# Sequence variants of a minibinder against a helix-turn-helix regulator

The starting design is a 93-residue minibinder modelled against a helix-turn-helix transcriptional regulator from Betaproteobacteria.

Starting design: SILDRLARRYLGRSQRRRVLEAFRAGPEGSEEEGFELFIQVLNDALDEAAEAVAAGEAEDVVNVTIDDISDEELDELQEEYRRTMRERARAQQ

Target: MKDLPPEAMEQVAAYFQALAEPTRLRILNLLRGGEHNVGFLAQQCGYTAANVSKHLSLLTKQGLVARESRGNCVYYRIDDPAVYALCDLVCGSIASRFEREAQHRALFSSNAS

Predicted starting complex, target first:
């Protein structure tokens, strides 16, 4: 990152904090497949509608998702495509760490001859 | 009520007034949309109360984020919201 003023750094931290929750990541993963209302998300995650509404408010506040009213229902969708690239990068980094650990253990196994 | 308890414990006077007004105003659309918008107002108010304490402007409020509100408390709050909306609809007839 470039040198950011303190206020901008706090905004970046809040963005990452919105992502730092397994329930919110699960909600984002469901929304990758299409827009959904709170009832669908709650059913799929096994949480109450109120709990999912809480998590959606945190995601909406950071611009990660957007809401749209259609008739008597509210639907949410991914609104920040950067989240896809970020998730791929993080998942790739974690996988690379586990691959290095597996290769290290394999060295000890292959040395037996 | 659960609303009054949360507001007294976690919010300063100005945030409390805003949260109570949003709750009582009810939805402009569906009841589901109204509760979701109320939760957004509550989320913002909790963050503002915490910022005020961090700035030394309020000292008698317990700082929490909306993540700290328990699932049970959220469920009670939604039930209170539904009850309040149902009572308003009957009173308007």
């Amino acid at each position: 990152m470039k040198d950011l003023p303190p206020e901008a750094m706090e905004q970046v931290a809040a963005y990452f904090q919105a992502l730092a929750e397994p329930t919110r990541l699960r909600i984002l993963n469901l929304l990758r497949g299409g827009e959904h209302n709170v009832g669908f998300l709650a059913q799929q995650c096994g949480y109450t509608a109120a709990n999912v509404s809480k998590h959606l408010s945190l995601l909406t506040k950071q611009g990660l998702v957007a809401r749209e009213s259609r008739g008597n229902c509210v639907y949410y969708r991914i609104d920040d495509p950067a989240v896809y690239a970020l998730c791929d990068l993080v998942c790739g980094s974690i996988a690379s760490r586990f691959e290095r650990e597996a290769q290290h253990r394999a060295l000890f196994s292959s040395n037996a001859s | 009520s659960i609303l009054d308890r949360l507001a007294r414990r976690y919010l300063g006077r100005s945030q409390r007034r805003r949260v109570l007004e949003a709750f009582r105003a009810g939805p402009e659309g569906s009841e589901e949309e109204g509760f979701e918008l109320f939760i957004q107002v509550l989320n913002d108010a909790l963050d503002e109360a915490a910022e005020a304490v961090a700035a030394g402007e309020a000292e008698d409020v317990v700082n929490v984020t909306i993540d700290d509100i328990s699932d049970e408390e959220l469920d009670e709050l939604q039930e209170e919201y539904r009850r309040t909306m149902r009572e308003r609809a009957r009173a308007q007839q």

The binder's third helix lies across two parts of the target. Its early residues meet the strands carrying Arg67, Ser69, Val74 and Tyr76, while its later turns follow the target helix past Ser53, Ser57 and Lys61. The next binder loop reaches the target's Arg24, Lys54 and Leu58, and the fourth helix sits beside Thr48, Ala50 and Asn51.

Each step makes one edit to the parent sequence, meaning the best design so far, and is judged against it. Structures and outcomes alike express a prediction model's view of the interface, not laboratory measurements.

## 1. I39M

The edit I39M places methionine in the binder's third helix, where Ile39 rests against the target's Ser53. Predicted affinity decreases sharply, and the parent sequence is kept. The variant cannot be placed reliably on the target, so there are no new contacts to explain the loss.

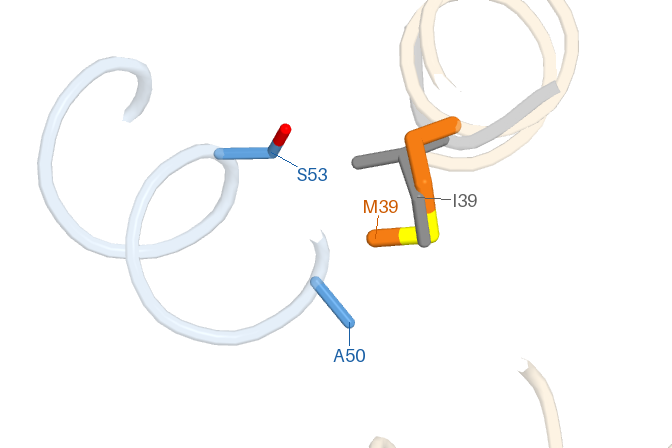
I39M near the target's Ala50 and Ser53, with the old binder laid onto the new pose, the old side chain in gray, the new one in orange and target residues in blue. Only one of the repeated predictions is pictured each time, with dashes for its possible hydrogen bonds; a bond that most other predictions lack is treated as absent in the text.

## 2. I66D

In the binder loop, Ile66 lies against the target's Lys54 and Leu58, and I66D exchanges it for aspartate. The predicted effect is strongly negative, and no dependable binding arrangement emerges. Isoleucine probably supplies a nonpolar surface for the leucine and for the hydrocarbon stem of the lysine, which a short, charged side chain cannot do.

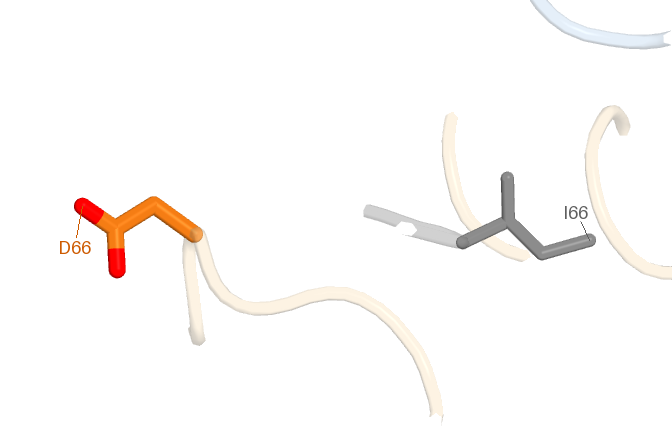
I66D, with the old binder laid onto the new pose and no target residue near enough to draw.

## 3. N63P

The edit N63P introduces proline at Asn63, a binder loop residue with no consistent target contact. The variant is a better predicted binder and becomes the parent sequence.

Pro63 makes no consistent contact either, and the binder's Leu74 loses touch with the target's Ala50, so the contacts do not account for the gain. Proline restricts backbone rotation and may help hold the loop in a suitable shape.

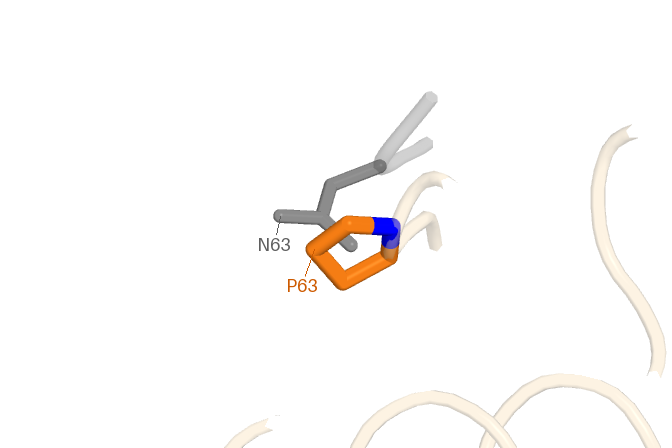
N63P, with no target residue close enough to be shown.

## 4. I66S

With I66S, a small polar serine replaces the binder isoleucine that touches the target's Lys54 and Leu58. Predicted affinity decreases greatly, so Ile66 stays. The model finds no convincing placement for this variant. Because serine is uncharged, the loss it shares with aspartate more likely comes from removing hydrophobic bulk than from charge alone.

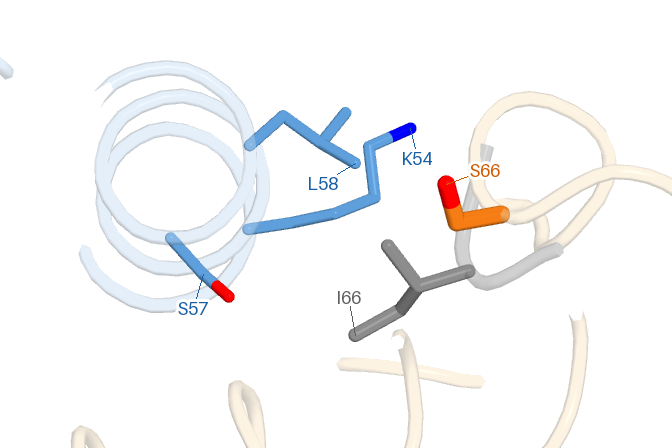
I66S beside the target's Lys54, Ser57 and Leu58.

## 5. D44L

Asp44, in the binder's third helix, forms a salt bridge with the target's Lys61, and D44L substitutes leucine. The result is a poorer predicted binder, which is set aside.

Leu44 only grazes Lys61. Elsewhere, the binder's Gln40 gains a hydrogen bond to the target's Tyr76 and Leu74 regains contact with Ala50, while the binder's Ser30 stops resting against Asn72. The added contacts apparently fail to make up for the missing charge pair.

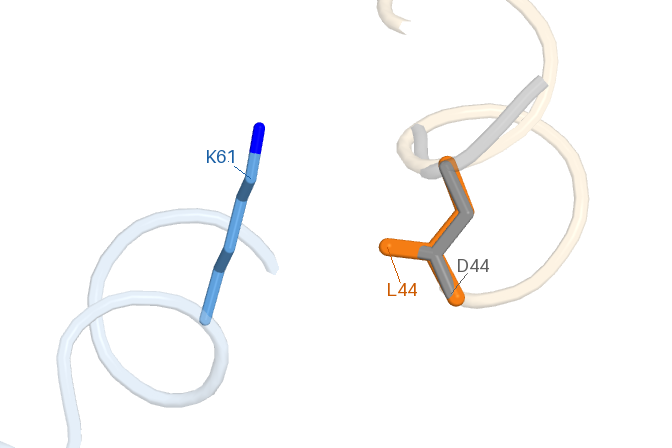
D44L next to the target's Lys61.

## 6. N43W

The binder's Asn43 sits against the target's Ser57 and hydrogen-bonds to both its side chain and its backbone. Tryptophan takes its place in N43W. The predicted effect is negative and large, and the edit is dropped. No trustworthy model of the complex results, possibly because the indole ring is too bulky for a spot where the two helices approach closely.

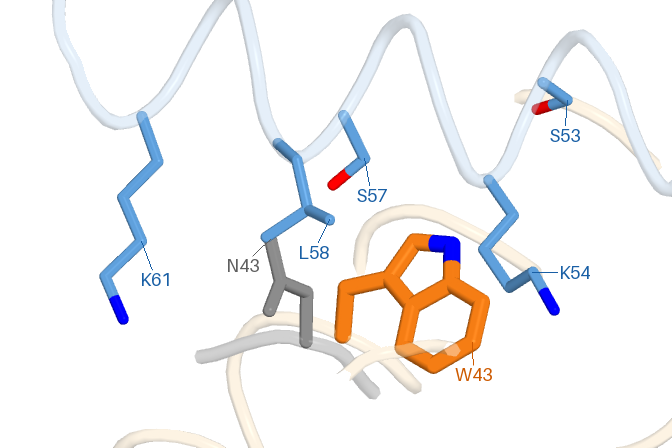
N43W among the target's Ser53, Lys54, Ser57, Leu58 and Lys61.

## 7. N43I

The edit N43I replaces the same asparagine, the hydrogen-bonding partner of the target's Ser57, with isoleucine. This variant is a far poorer predicted binder, and Asn43 is retained.

Ile43 still touches Ser57, but without the hydrogen bonds. The binder's Asp67 also loses its salt bridge to the target's Arg24 and its contact with Leu58. Since isoleucine is much smaller than tryptophan, bulk alone is an unlikely explanation for both results. The position seems to need asparagine's compact polar amide.

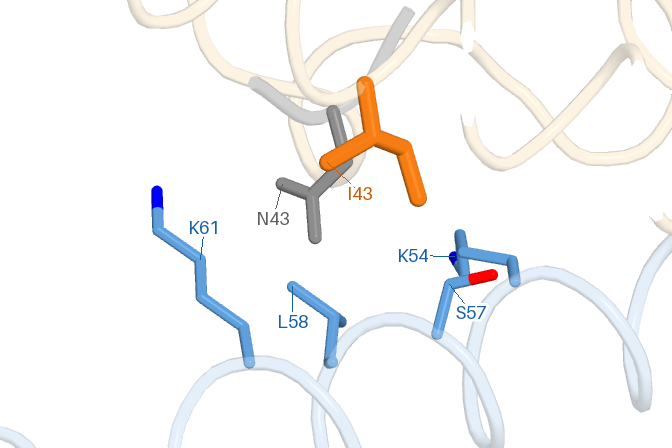
N43I with the target's Lys54, Ser57, Leu58 and Lys61.

## 8. I39M

Here I39M is applied to a parent sequence containing Pro63, in which the binder's Ile39 still contacts the target's Ser53. Predicted affinity increases, and Met39 is carried forward.

The longer, more flexible side chain reaches Lys54 as well as Ser53. The binder's Glu32 also settles against the target's Cys73 and Val74, hydrogen-bonding to the backbone of the latter. These gains seem to outweigh the lost contacts of binder Phe35 with Ala50 and binder Asp67 with Leu58, along with the lost bond from Asn43 to the Ser57 side chain.

The same edit is strongly unfavorable in step 1, and the two backgrounds differ only at position 63. Its predicted value therefore appears to depend on the proline, although the contacts do not show how.

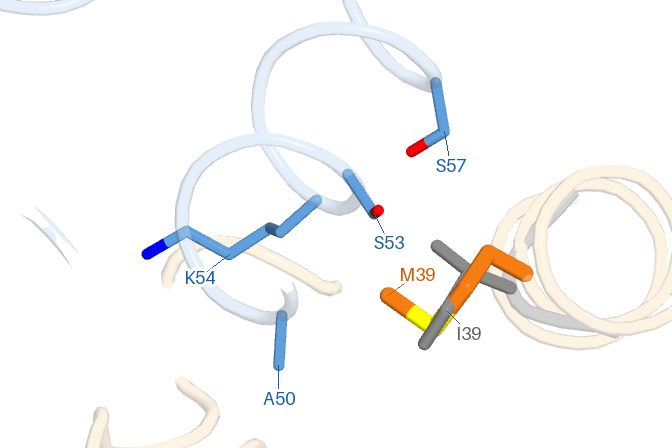
I39M facing the target's Ala50, Ser53, Lys54 and Ser57.

## 9. D67S

From the binder loop, Asp67 forms salt bridges with the target's Arg24 and Lys54, and D67S converts it to serine. A large decrease in predicted affinity follows, leaving the parent sequence unchanged.

Ser67 touches Leu58 instead, and the binder moves on the target. Its Glu33 and Phe35 pick up contacts with Cys73 and Ala50, respectively, and its Ile69 backbone hydrogen-bonds to Lys54. Meanwhile, binder Ser30 loses contact with Asn72, and Glu32 gives up Cys73 and its bond to the Val74 backbone. The carboxylate probably anchors the loop to the two basic residues and helps set the binder's overall position.

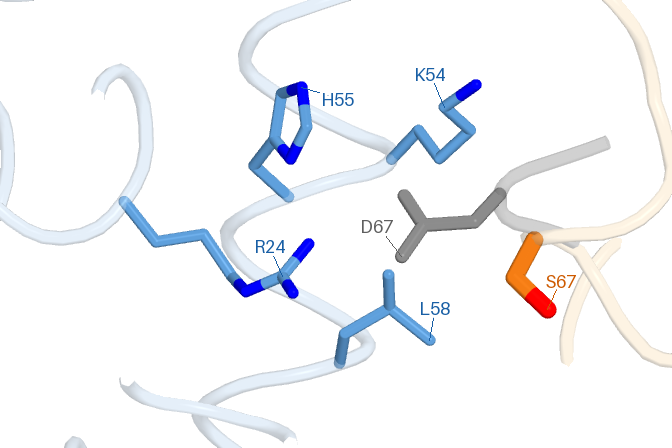
D67S near the target's Arg24, Lys54, His55 and Leu58.

## 10. D75G

The edit D75G removes the side chain of Asp75, which extends from the binder's fourth helix to touch and hydrogen-bond with the target's Thr48. Predicted affinity is essentially unchanged, and the edit is not adopted. Gly75 loses the Thr48 interaction and merely brushes Ala50. That hydrogen bond may contribute little because water can satisfy the same groups.

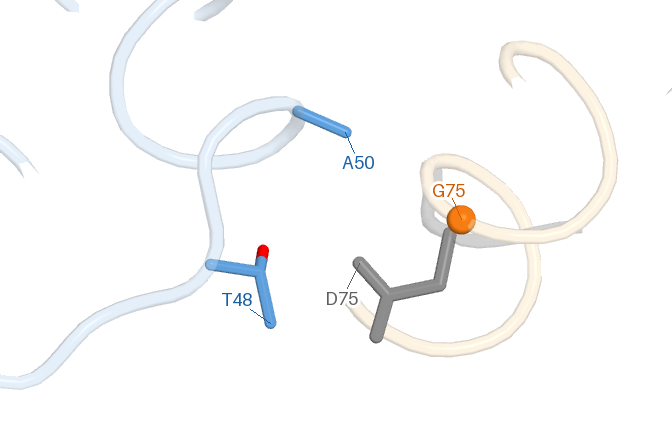
D75G beside the target's Thr48 and Ala50.

## 11. D44R

In D44R, arginine replaces the binder aspartate paired with the target's Lys61. The predicted effect is strongly negative, so Asp44 remains.

Arg44 finds no lasting partner, and the binder's Glu32 loses its hold on the target's Cys73 and Val74. Both substitutions at position 44 remove the salt bridge, but arginine also brings a positive charge near the lysine, which may explain why it costs more than leucine does.

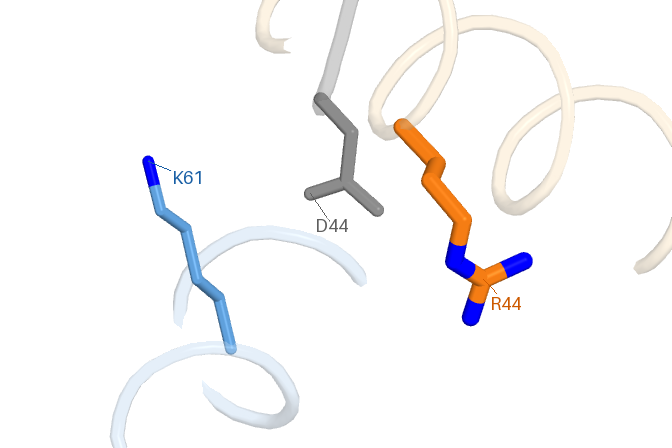
D44R and the target's Lys61.

## 12. L37D

Leu37, in the binder's third helix, makes only glancing contact with the target's Arg67 in the parent sequence. The edit L37D changes it to aspartate. The predicted effect is positive, and this variant becomes the new parent sequence.

Asp37 forms a salt bridge with Arg67 while the other contacts hold. The gain most plausibly comes from exchanging a marginal nonpolar contact for a complementary charge.

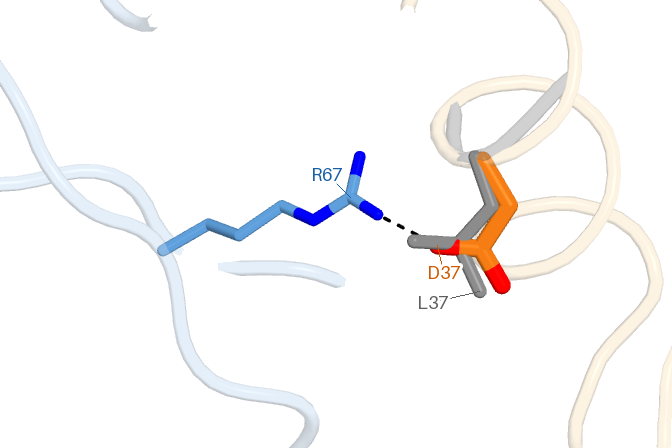
L37D alongside the target's Arg67.

## 13. E36K

The binder's Glu36 nestles among the target's Val38, Ser53, Arg67, Val74 and Tyr76, hydrogen-bonding to Ser53 and Tyr76. The edit E36K puts lysine there. Predicted affinity decreases steeply, and glutamate is kept.

The variant has no well-defined bound position. Lysine's charged amine cannot accept the hydrogen bonds that a carboxylate does, and it would lie near the positive Arg67, so both changes probably contribute.

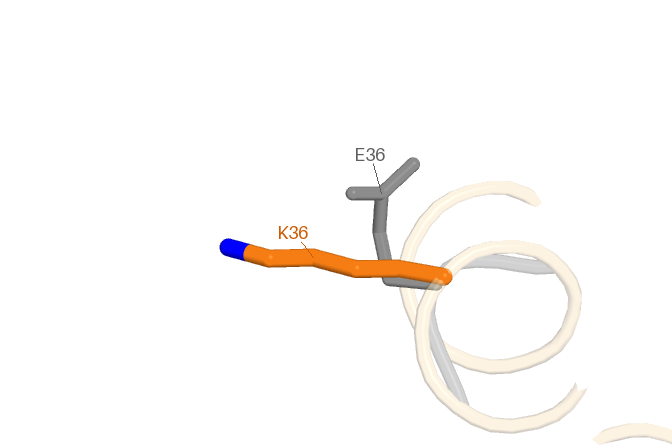
E36K, with the old binder superimposed on the new pose and no target residue within drawing range.

## 14. D71N

Asp71 of the binder's fourth helix touches and hydrogen-bonds to the target's Asn51, and D71N turns its acid into an amide. The predicted effect is roughly neutral, and the parent sequence stands.

Asn71 preserves the hydrogen bond with less packing, which suggests that the charge is dispensable here. The binder's Gln40 also loses its contacts with the target's Ser57 and Thr60, at no evident net cost.

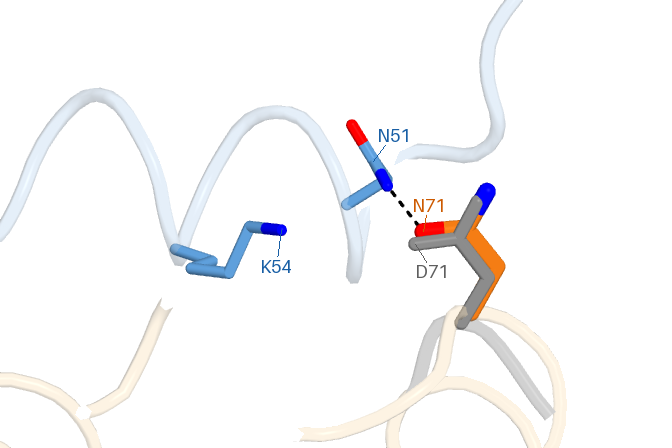
D71N near the target's Asn51 and Lys54.

## 15. I66E

The edit I66E installs glutamate where the binder's Ile66 meets the target's Lys54 and Leu58. The variant is a much poorer predicted binder and is discarded. Its placement is too uncertain for contacts to be assigned. Glutamate is longer than aspartate or serine yet fares similarly, supporting the inference that this site needs a nonpolar side chain despite the nearby lysine.

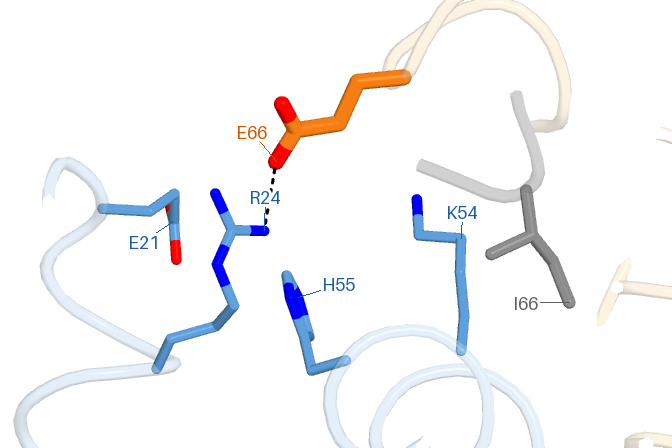
I66E with the target's Glu21, Arg24, Lys54 and His55, the old binder laid onto the new pose.

## 16. Q40L

The binder's Gln40 lies against the target's Ser57 and Thr60 and hydrogen-bonds to the Ser57 backbone. The edit Q40L substitutes leucine. Predicted affinity stays about level, and Gln40 is retained.

Leu40 touches both residues without the hydrogen bond, while the binder's Asn43 switches its own bond from the backbone of Ser57 to the side chain. Covering this patch may matter more than the polarity of the residue that covers it.

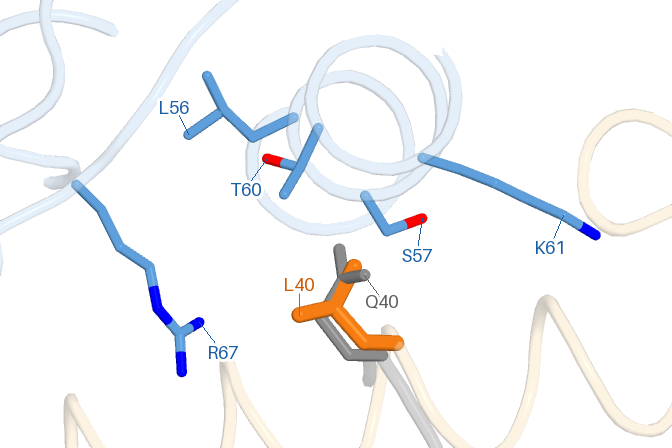
Q40L among the target's Leu56, Ser57, Thr60, Lys61 and Arg67.

## The resulting design and the target's preferences

The best design is the variant from step 12. It carries N63P, I39M and L37D and is a far better predicted binder than the starting design, with a confidently modelled interface.

Final design: SILDRLARRYLGRSQRRRVLEAFRAGPEGSEEEGFEDFMQVLNDALDEAAEAVAAGEAEDVVPVTIDDISDEELDELQEEYRRTMRERARAQQ

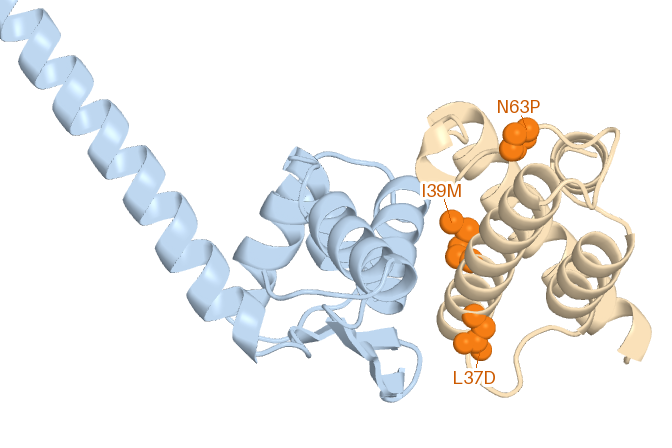
The whole final complex, with the target in pale blue, the binder in pale orange and side chains that differ from the start as orange spheres.

The predictions favor an interface carried by the binder's third helix and the following loop, with acidic side chains facing the target's basic ones. Binder Asp37 pairs with Arg67, Asp44 with Lys61, and Asp67 with Arg24 and Lys54, while Glu36 accepts hydrogen bonds from Ser53 and Tyr76. They also favor a compact amide at binder position 43, against Ser57, and a hydrophobic residue at 66, against Lys54 and Leu58. Proline is preferred at 63, and methionine at 39 helps only in the background containing that proline.

Binder positions 40, 71 and 75 each tolerate the one substitution tried, without gain. The changes to avoid, according to the predictions, are a positive charge at 36 or 44, loss of the acid at 44 or 67, a hydrophobic replacement at 43, and a polar or acidic residue at 66.